Mutations in a minibinder modeled against an HNH endonuclease

Target, an HNH endonuclease or one domain of it: MMLTFGKTPVPFTVSWTGEERFHVGPCAHVGGRLAICQAVAPGSGKPKFGAPHSQRQREAIAHDLCDLCGRSLRNRTKVSLSHAAPRMNAAKAGDILQVEPLLHRECAARCVEHCPSLRRDIADGSLRIRRVQRHQVQFAIMGPEYVSHYVPGYVPKPGDRIVGHAKVHLLRWQDCDLRWLEGG

Starting binder, 65 residues: MIIETYSDGSRRFIFEYFNLDGEITTYTVDVTPDKITVTASNGEELRFEDDLREVIDFFFGPERF

The predicted pose of the binder on its target:
């Protein structure tokens, strides 16, 4: 389900102001491991663009779901829209780790259509459009001291291993331009 | 995350990640006055050229505070 705020589509993974309470709890998307979680109330309040929801970000990356529409990317063209810019080298796929889930081509085009800052960042080269042929995923393990600073009310226990955010590791991709993105 | 500080002022940060198969990758970030080196536990070196802030933001991720 794709929510909107006004005329703007709100990505599946974007947090809302009604979702600002954090806790530590089991997360199904990482096999029931304890994770940093937050309240689930999509559409409640206002969207916080740039602030991914903890569980939905893990869900999208763990299950290969589109960042915008939340539907499967399996057997579809996969697009990365990311500012992630460790040194770019096509021969070193390990140089690109990003926190943004991948997108359908048409969903990526829709994001760029509705967000002038994305169009500007593509034009000045700070945001890259990539067609992704192969990727892997990984999940951060957070120590209890970090989590206690981050999640009010969490009582740290030495040895706690709490899952944080997910990342996408691009293994094979090609740079694309805006015309490719919009022409498909 | 583990932080180690050495007598010359350099620091080491250690981050742990796991994949869908449960395999762990450890990223070691070595910060000296001259450079930042990121090494994965599989031996690959990741390059972050400029800015400790960018490296920290990358490894701490987008969690809201």
């Amino acid at each position: 389900m794709m929510l909107t705020f006004g005329k703007t589509p709100v990505p599946f993974t974007v947090s809302w102001t009604g979702e600002e309470r954090f806790h530590v709890g089991p997360c199904a998307h990482v096999g029931g491991r304890l994770a940093i979680c937050q309240a689930v109330a999509p559409g409640s309040g206002k969207p916080k663009f740039g602030a991914p929801h903890s569980q939905r970000q893990r869900e999208a990356i763990a299950h290969d779901l589109c960042d915008l529409c939340g539907r499967s990317l399996r057997n579809r063209t996969k697009v990365s829209l990311s500012h992630a810019a460790p040194r770019m080298n096509a021969a070193k796929a390990g140089d690109i780790l990003q926190v943004e889930p991948l997108l359908h081509r048409e969903c990526a085009a829709r994001c760029v259509e509705h967000c002038p800052s994305l169009r500007r960042d593509i034009a000045d080269g700070s945001l890259r459009i990539r067609r992704v042929q192969r990727h892997q995923v990984q999940f951060a393990i957070m120590g209890p001291e970090y989590v206690s600073h981050y999640v009010p009310g969490y009582v740290p226990k030495p040895g706690d291993r709490i899952v944080g955010h997910a990342k996408v590791h691009l293994l094979r991709w090609q740079d694309c331009d805006l015309r490719w993105l919009e022409g498909g | 995350m583990i932080i180690e500080t050495y007598s010359d002022g350099s620091r080491r940060f250690i981050f742990e990640y796991f994949n869908l198969d449960g395999e762990i990758t450890t990223y070691t970030v070595d910060v000296t006055p001259d450079k930042i080196t990121v090494t994965a536990s599989n031996g690959e070196e990741l390059r972050f050229e400029d800015d400790l802030r960018e490296v920290i933001d990358f490894f701490f991720g987008p969690e809201r505070f």

The target site includes a strand running from Val137 to Met142, neighboring strand residues such as Arg33, Leu97, His165 and Lys167, and a helix bearing Tyr146, His149 and Tyr150. Loops contribute Pro52, Arg161 and the stretch from Ala85 to Asn89.

Every structure and outcome here is a computed view of the interface, and none is a laboratory measurement. All mutations are in the binder, and each variant is built on and compared with the incumbent, the best design so far. The first incumbent is the starting binder, which cannot be placed reliably on the target, so its residues have no assignable contacts.

Variant 1. Phenylalanine 18, in the second strand, is changed to lysine. When this mutation is modeled, the complex is destabilized, and the variant is dropped. It exchanges an aromatic ring for a flexible positive side chain, but with neither design reliably placed, no contact explains the result.

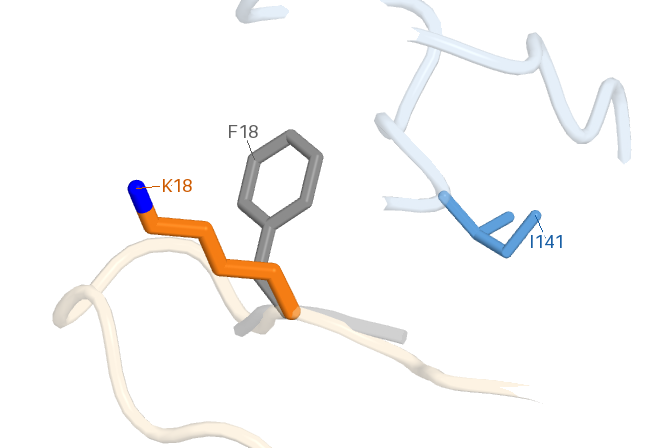
Phenylalanine 18 to lysine near target Ile141, with the old binder laid onto the new pose, the old side chain gray, the new one orange and the target blue. These views use one predicted model apiece and draw its polar contacts as dashes; the text counts only contacts that most of the models share.

Variant 2. The mutations are leucine 46 to methionine in the fifth strand, phenylalanine 58 to aspartate in the helix, and glycine 61 to glutamine in the loop beyond. Against the incumbent, predicted binding is equivalent. The Asp58 backbone hydrogen-bonds to target Lys167 and Gln61 rests on target Val99, while Met46 finds no consistent partner. These contacts bring no net gain, and the mutations are not kept.

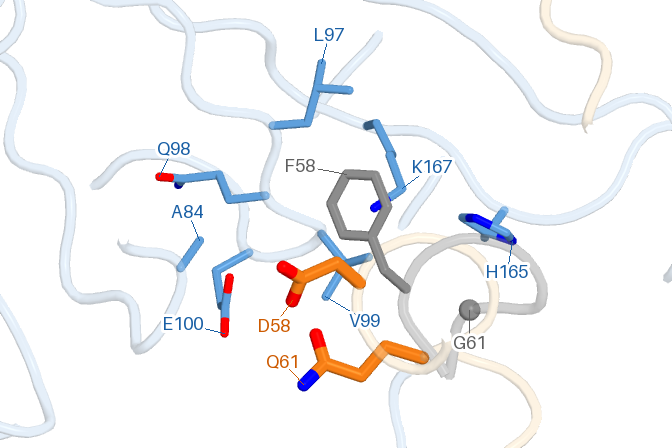
Phenylalanine 58 to aspartate and glycine 61 to glutamine, with target Leu97, Val99, His165 and Lys167.

Variant 3. Phenylalanine 18 to lysine is combined with phenylalanine 58 to tyrosine and, in the C-terminal loop, glutamate 63 to isoleucine. The set weakens predicted affinity and is dropped. The binding mode remains undefined. Lys18 is unfavorable alone and could account for the loss, which leaves the other two mutations unjudged.

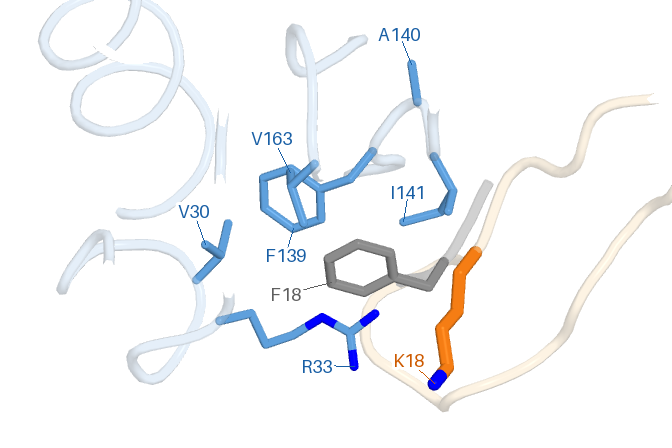
Phenylalanine 18 to lysine, with target Val30, Arg33, Phe139 and Ile141.

Variant 4. The C-terminal loop receives proline 62 to tryptophan, glutamate 63 to threonine and arginine 64 to tryptophan. In the model, the stability of the complex is essentially unaffected. Trp62 lies against target Pro52, Val99 and Glu100, Thr63 grazes target Tyr146, and Trp64 makes no lasting contact. Added aromatic surface here appears insufficient, and the incumbent stays.

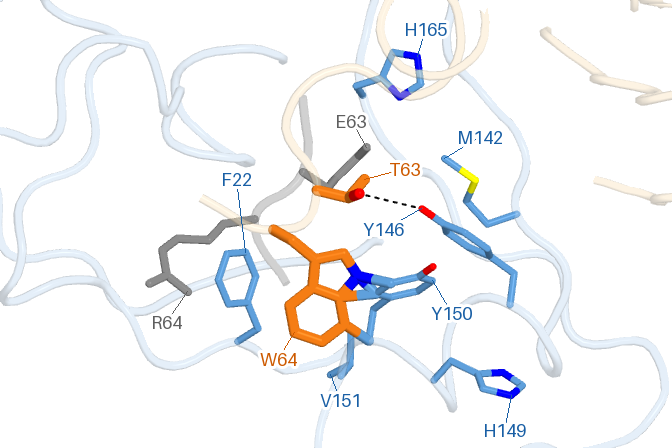
Arginine 64 to tryptophan and glutamate 63 to threonine, with target Tyr146, His149 and Tyr150.

Variant 5. Glutamate 45 to lysine reverses a charge in the fifth strand. Variant and incumbent are predicted to bind about equally, and the mutation is not kept. The binder still lacks a dependable placement, so little can be inferred about this charge.

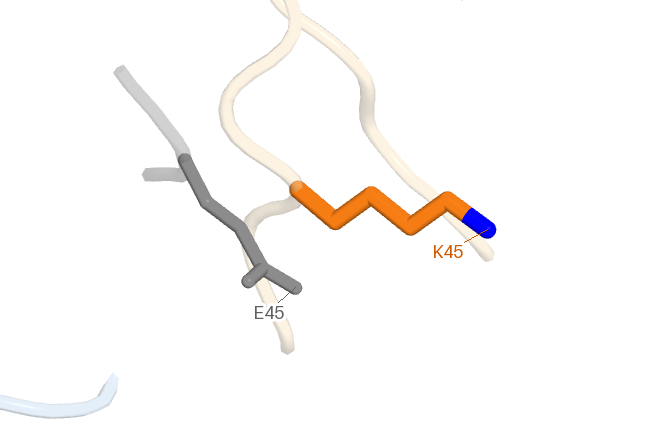
Glutamate 45 to lysine, with no target residue close enough to be drawn.

Variant 6. Isoleucine 24, in the third strand, is changed to tryptophan. This lowers computed affinity and is dropped. Losing a beta-branched residue, a type well suited to strands, may be a cost, but there are no reliable contacts to support an explanation.

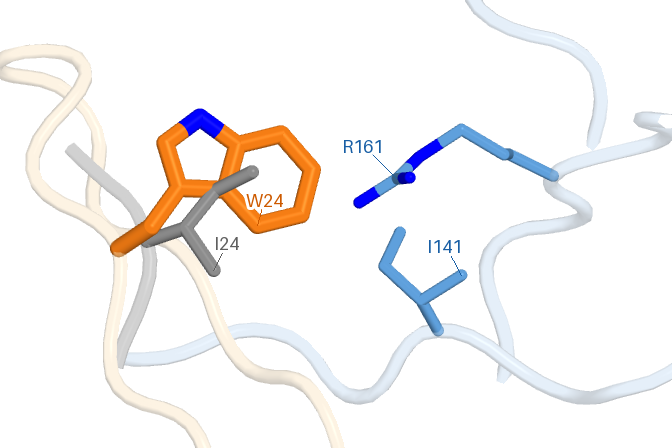
Isoleucine 24 to tryptophan, with target Ile141 and Arg161.

Variant 7. The second strand receives tyrosine 17 to histidine and phenylalanine 18 to aspartate, and the next loop leucine 20 to phenylalanine. Modeling shows a destabilized complex, so the incumbent stays. No clear binding mode emerges, and the loss cannot be assigned to any one mutation.

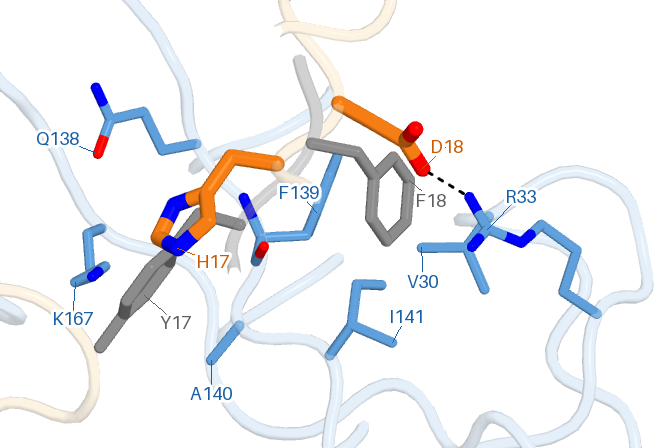
Phenylalanine 18 to aspartate and tyrosine 17 to histidine, with target Arg33, Gln138, Phe139 and Lys167.

Variant 8. Glutamate 16 to tyrosine, in the second strand, accompanies two loop mutations, phenylalanine 48 to glutamine and glutamate 49 to valine. Predicted binding is level with the incumbent's. The placement stays uncertain, leaving open whether the mutations are neutral or cancel out, and none is kept.

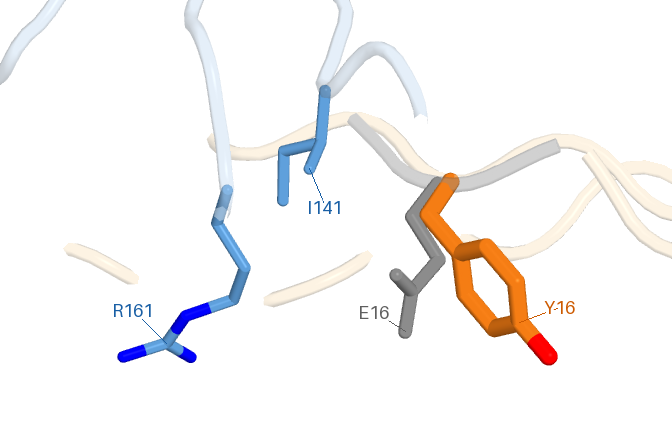
Glutamate 16 to tyrosine, with target Ile141 and Arg161.

Variant 9. Glutamate 16 to tyrosine is combined with glutamate 49 to isoleucine and phenylalanine 58 to tyrosine. The set improves predicted affinity, and all three mutations pass into the new incumbent, which has a defined binding mode. Tyr16 packs against target Ile141 and pairs with it backbone to backbone, as adjacent strands do in a sheet. Ile49 lies on target Arg87 and Met88. Tyr58 contacts target Leu97 and Lys167 and hydrogen-bonds to the latter. Anchoring at separate patches plausibly settles the binder, but no mutation is isolated, and both tyrosines have appeared in earlier sets without a gain.

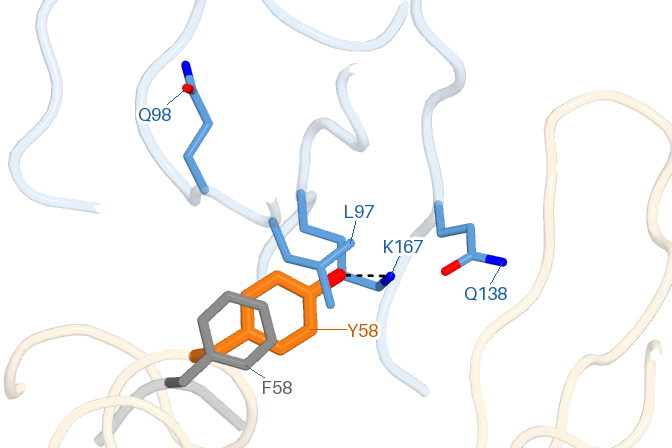
Phenylalanine 58 to tyrosine, with target Leu97, Gln98, Gln138 and Lys167.

Variant 10. The mutations are tyrosine 16 to valine, glutamate 44 to glutamine and phenylalanine 59 to asparagine. In the incumbent, Tyr16 pairs with target Ile141, Glu44 in the fifth strand has no regular partner, and helical Phe59 only brushes target His165. When the set is modeled, the complex is destabilized, and it is dropped. The defined placement disappears. Valine can still make backbone hydrogen bonds, so lost side-chain packing or a helix unsettled by asparagine may be responsible.

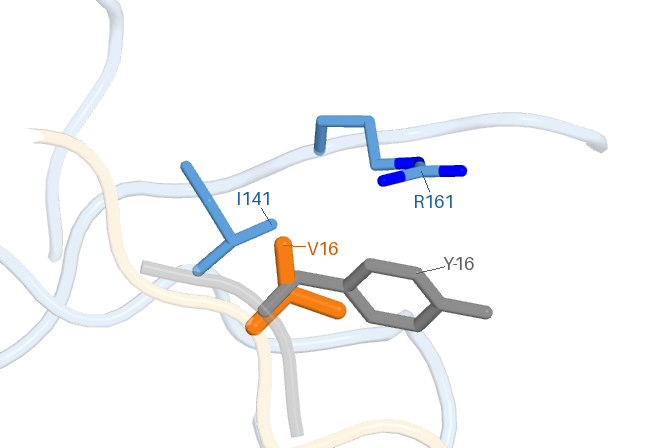
Tyrosine 16 to valine, with target Ile141 and Arg161.

Variant 11. The mutations are tyrosine 17 to glutamine, isoleucine 49 to aspartate and phenylalanine 65 to asparagine. Tyr17 spans target Gln138, Phe139, Ala140, His165 and Lys167, with a hydrogen bond to His165. Ile49 contacts target Arg87 and Met88, and the terminal Phe65 contacts target Ile36, Gly164 and His165. Against the incumbent, predicted binding is much weaker, and the variant is dropped. It has no dependable placement, probably because polar side chains replace nonpolar packing at several patches at once.

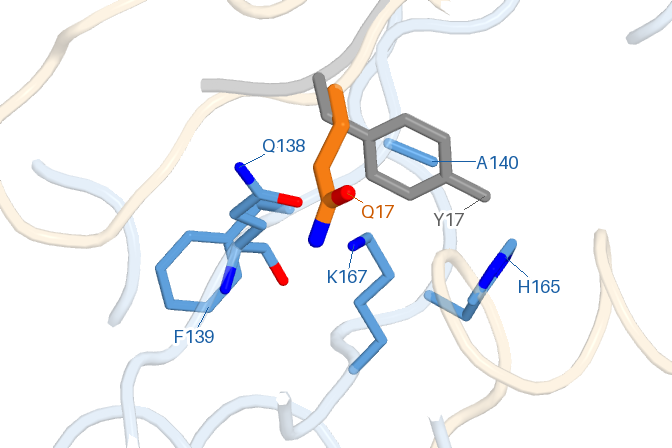
Tyrosine 17 to glutamine, with the variant laid onto the earlier design's pose beside target Gln138, Phe139, His165 and Lys167.

Variant 12. Proline 62, which rests on target Pro52 and Val99, is changed to leucine. The mutation reduces predicted affinity and is not kept. The binding mode becomes uncertain although leucine is also nonpolar, suggesting that proline's ring shapes the loop for this interface. Trp62 causes no evident loss in variant 4, but that set is compared with a binder that has no defined placement to lose.

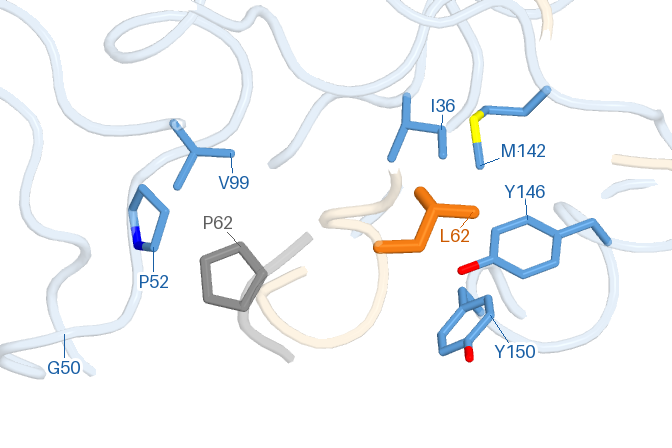
Proline 62 to leucine, with the variant laid onto the earlier design's pose beside target Pro52, Val99 and Tyr150.

Variant 13. The mutations are tyrosine 17 to tryptophan, phenylalanine 60 to leucine and arginine 64 to lysine. Tyr17 covers target Gln138 to Ala140, His165 and Lys167, helical Phe60 contacts target Tyr146, and Arg64 has no persistent partner. The modeled complex is less stable, and the incumbent stays. The binder is no longer reliably placed. Tryptophan may fit poorly in the closely surrounded position of Tyr17, though this variant cannot separate the mutations.

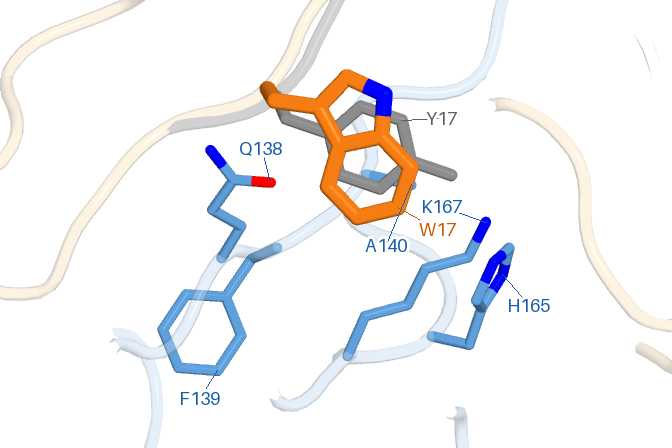
Tyrosine 17 to tryptophan, with target Gln138, Phe139, Ala140, His165 and Lys167.

Variant 14. Leucine 20, which sits against target Val137 and Phe139, is changed to tyrosine. Predicted binding is weaker than the incumbent's, and the mutation is dropped. No clear placement survives. This nonpolar patch probably suits a compact aliphatic side chain better than a long, flat ring, consistent with the loss in variant 7, which includes Phe20.

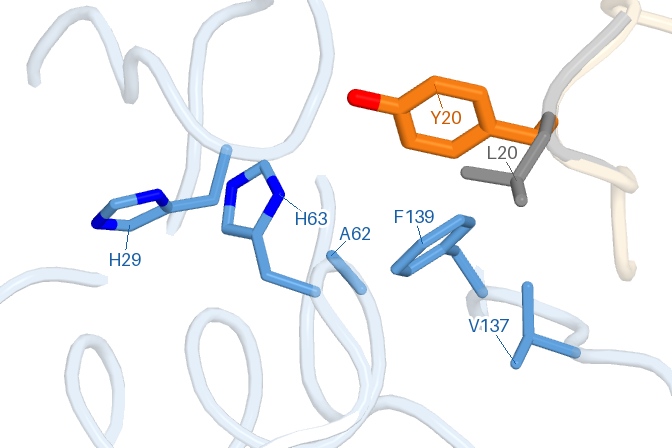
Leucine 20 to tyrosine, with target His63, Val137 and Phe139.

Variant 15. The mutations are leucine 20 to asparagine, tyrosine 27 to histidine and phenylalanine 48 to tryptophan. Leu20 contacts target Val137 and Phe139, Tyr27 in the third strand packs against and hydrogen-bonds to target Gln138, and Phe48 skims target Arg87. The set sharply weakens predicted affinity and is dropped. The binding mode is again lost. Asparagine is near leucine in size but polar, so it probably suits that patch poorly, although the other mutations may share the cost.

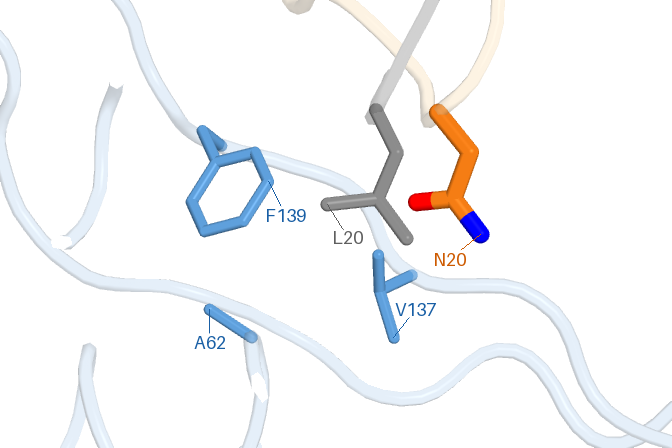
Leucine 20 to asparagine, with target Ala62, Val137 and Phe139.

Variant 16. Phenylalanine 60, which contacts target Tyr146, is changed to leucine alone. When this mutation is modeled, the complex is greatly stabilized, and the variant becomes the incumbent. Leu60 still contacts Tyr146, and the differences lie elsewhere. Tyr27 now packs against target Leu97, Tyr58 hydrogen-bonds to the backbone of that leucine, and the Pro62 backbone hydrogen-bonds to target Tyr150. Tyr58 stops packing on target Lys167, and Phe65 leaves target His165. The smaller side chain probably lets the helix and following loop seat better. The loss in variant 13 therefore points to Trp17, Lys64 or their combination with Leu60.

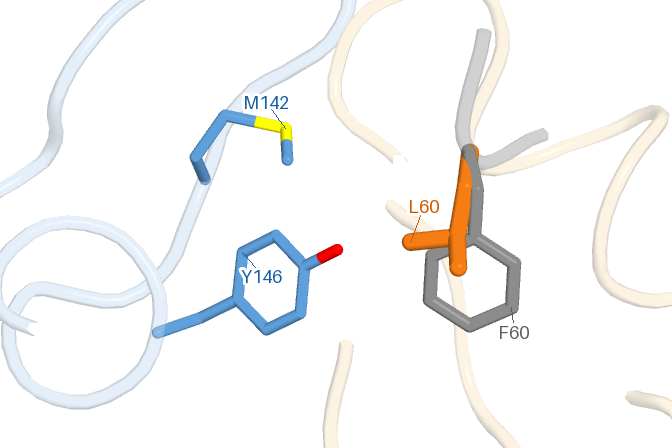
Phenylalanine 60 to leucine, with target Met142 and Tyr146.

Variant 17. The mutations are tyrosine 16 to glutamate, phenylalanine 18 to glutamate and isoleucine 49 to lysine. Tyr16 pairs with target Ile141, and Ile49 rests on target Arg87. Phe18 pairs with the backbone of target Phe139 and packs among target Val30, Arg33, Phe139, Ile141 and Val163. Against the incumbent, predicted binding is stronger, and all three mutations are kept. Both glutamates preserve the backbone pairing and touch Ile141. Glu16 forms a salt bridge with target Arg161, and Glu18 with both Arg33 and Arg161. Lys49 pairs with the backbone of target Pro86 and packs against Pro86 and Met88.

Elsewhere, binder Leu46 and the Arg47 backbone engage target Arg87, and binder Met1 reaches target Tyr146, while Tyr17 loses target His165 and Tyr27 loses its hydrogen bond to target Gln138. Charge complementarity is a likely contributor and would also fit the poor result for Lys18, though no mutation here is isolated. Asp18 accompanies a loss in variant 7, perhaps through its shorter reach or its companion mutations.

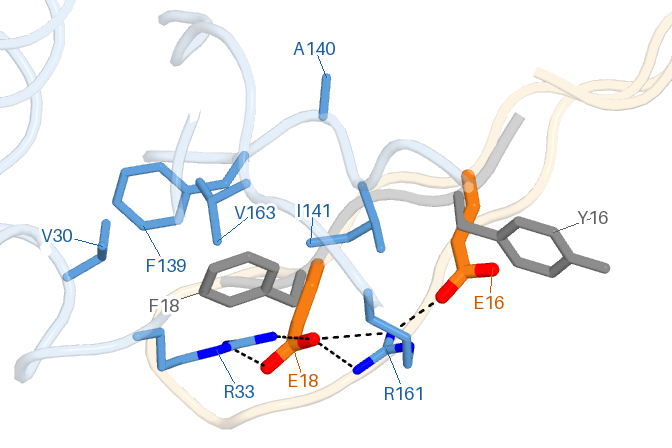
Phenylalanine 18 to glutamate and tyrosine 16 to glutamate, with target Arg33, Phe139, Ile141 and Arg161.

Variant 17 is the best design overall, with a confidently modeled interface and far stronger predicted binding than the start. It carries Glu18, Lys49, Tyr58 and Leu60, while position 16 has returned to its original glutamate.

Final binder: MIIETYSDGSRRFIFEYENLDGEITTYTVDVTPDKITVTASNGEELRFKDDLREVIDYFLGPERF

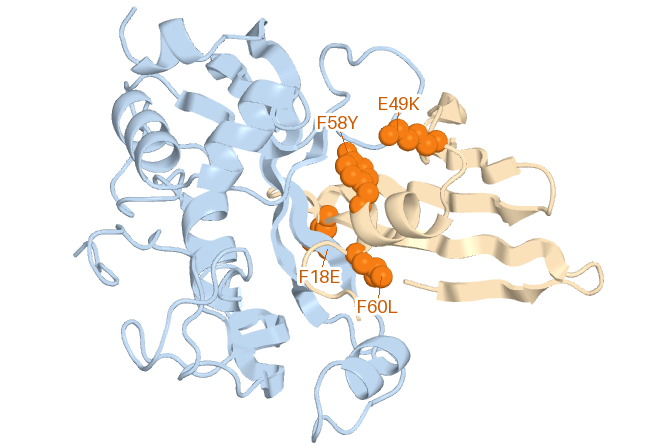
The whole final complex, with the target pale blue, the binder pale orange and the side chains that differ from the start as orange spheres.

The predictions favor a binder strand that pairs with target Phe139 and Ile141 and presents glutamates at positions 16 and 18 to target Arg33 and Arg161. Between them, Tyr17 covers target Gln138 to Ala140 and hydrogen-bonds to target Lys167, and every set that replaces it fares worse. Position 20 appears to need a compact nonpolar side chain such as leucine against target Val137 and Phe139.

Binder residues 47 to 49 hold the target loop from Pro86 to Asn89, largely through backbone hydrogen bonds, with lysine accommodated at 49. Tyrosines at 27 and 58 meet target Leu97. Leucine at 60, against target Tyr146, gives the clearest single predicted gain. Beyond it, a rigid Pro62, a hydrogen-bonding Glu63 and an aromatic Phe65 engage the target helix and the region around His165.

The predictions disfavor lysine at 18, tyrosine at 20, tryptophan at 24, phenylalanine at 60 and leucine at 62, each on the evidence of a single mutation. They also argue against making several nonpolar packing residues polar at once. Binder Glu44 remains close to the like charge of target Asp95, a possible repulsion that no variant tests alone.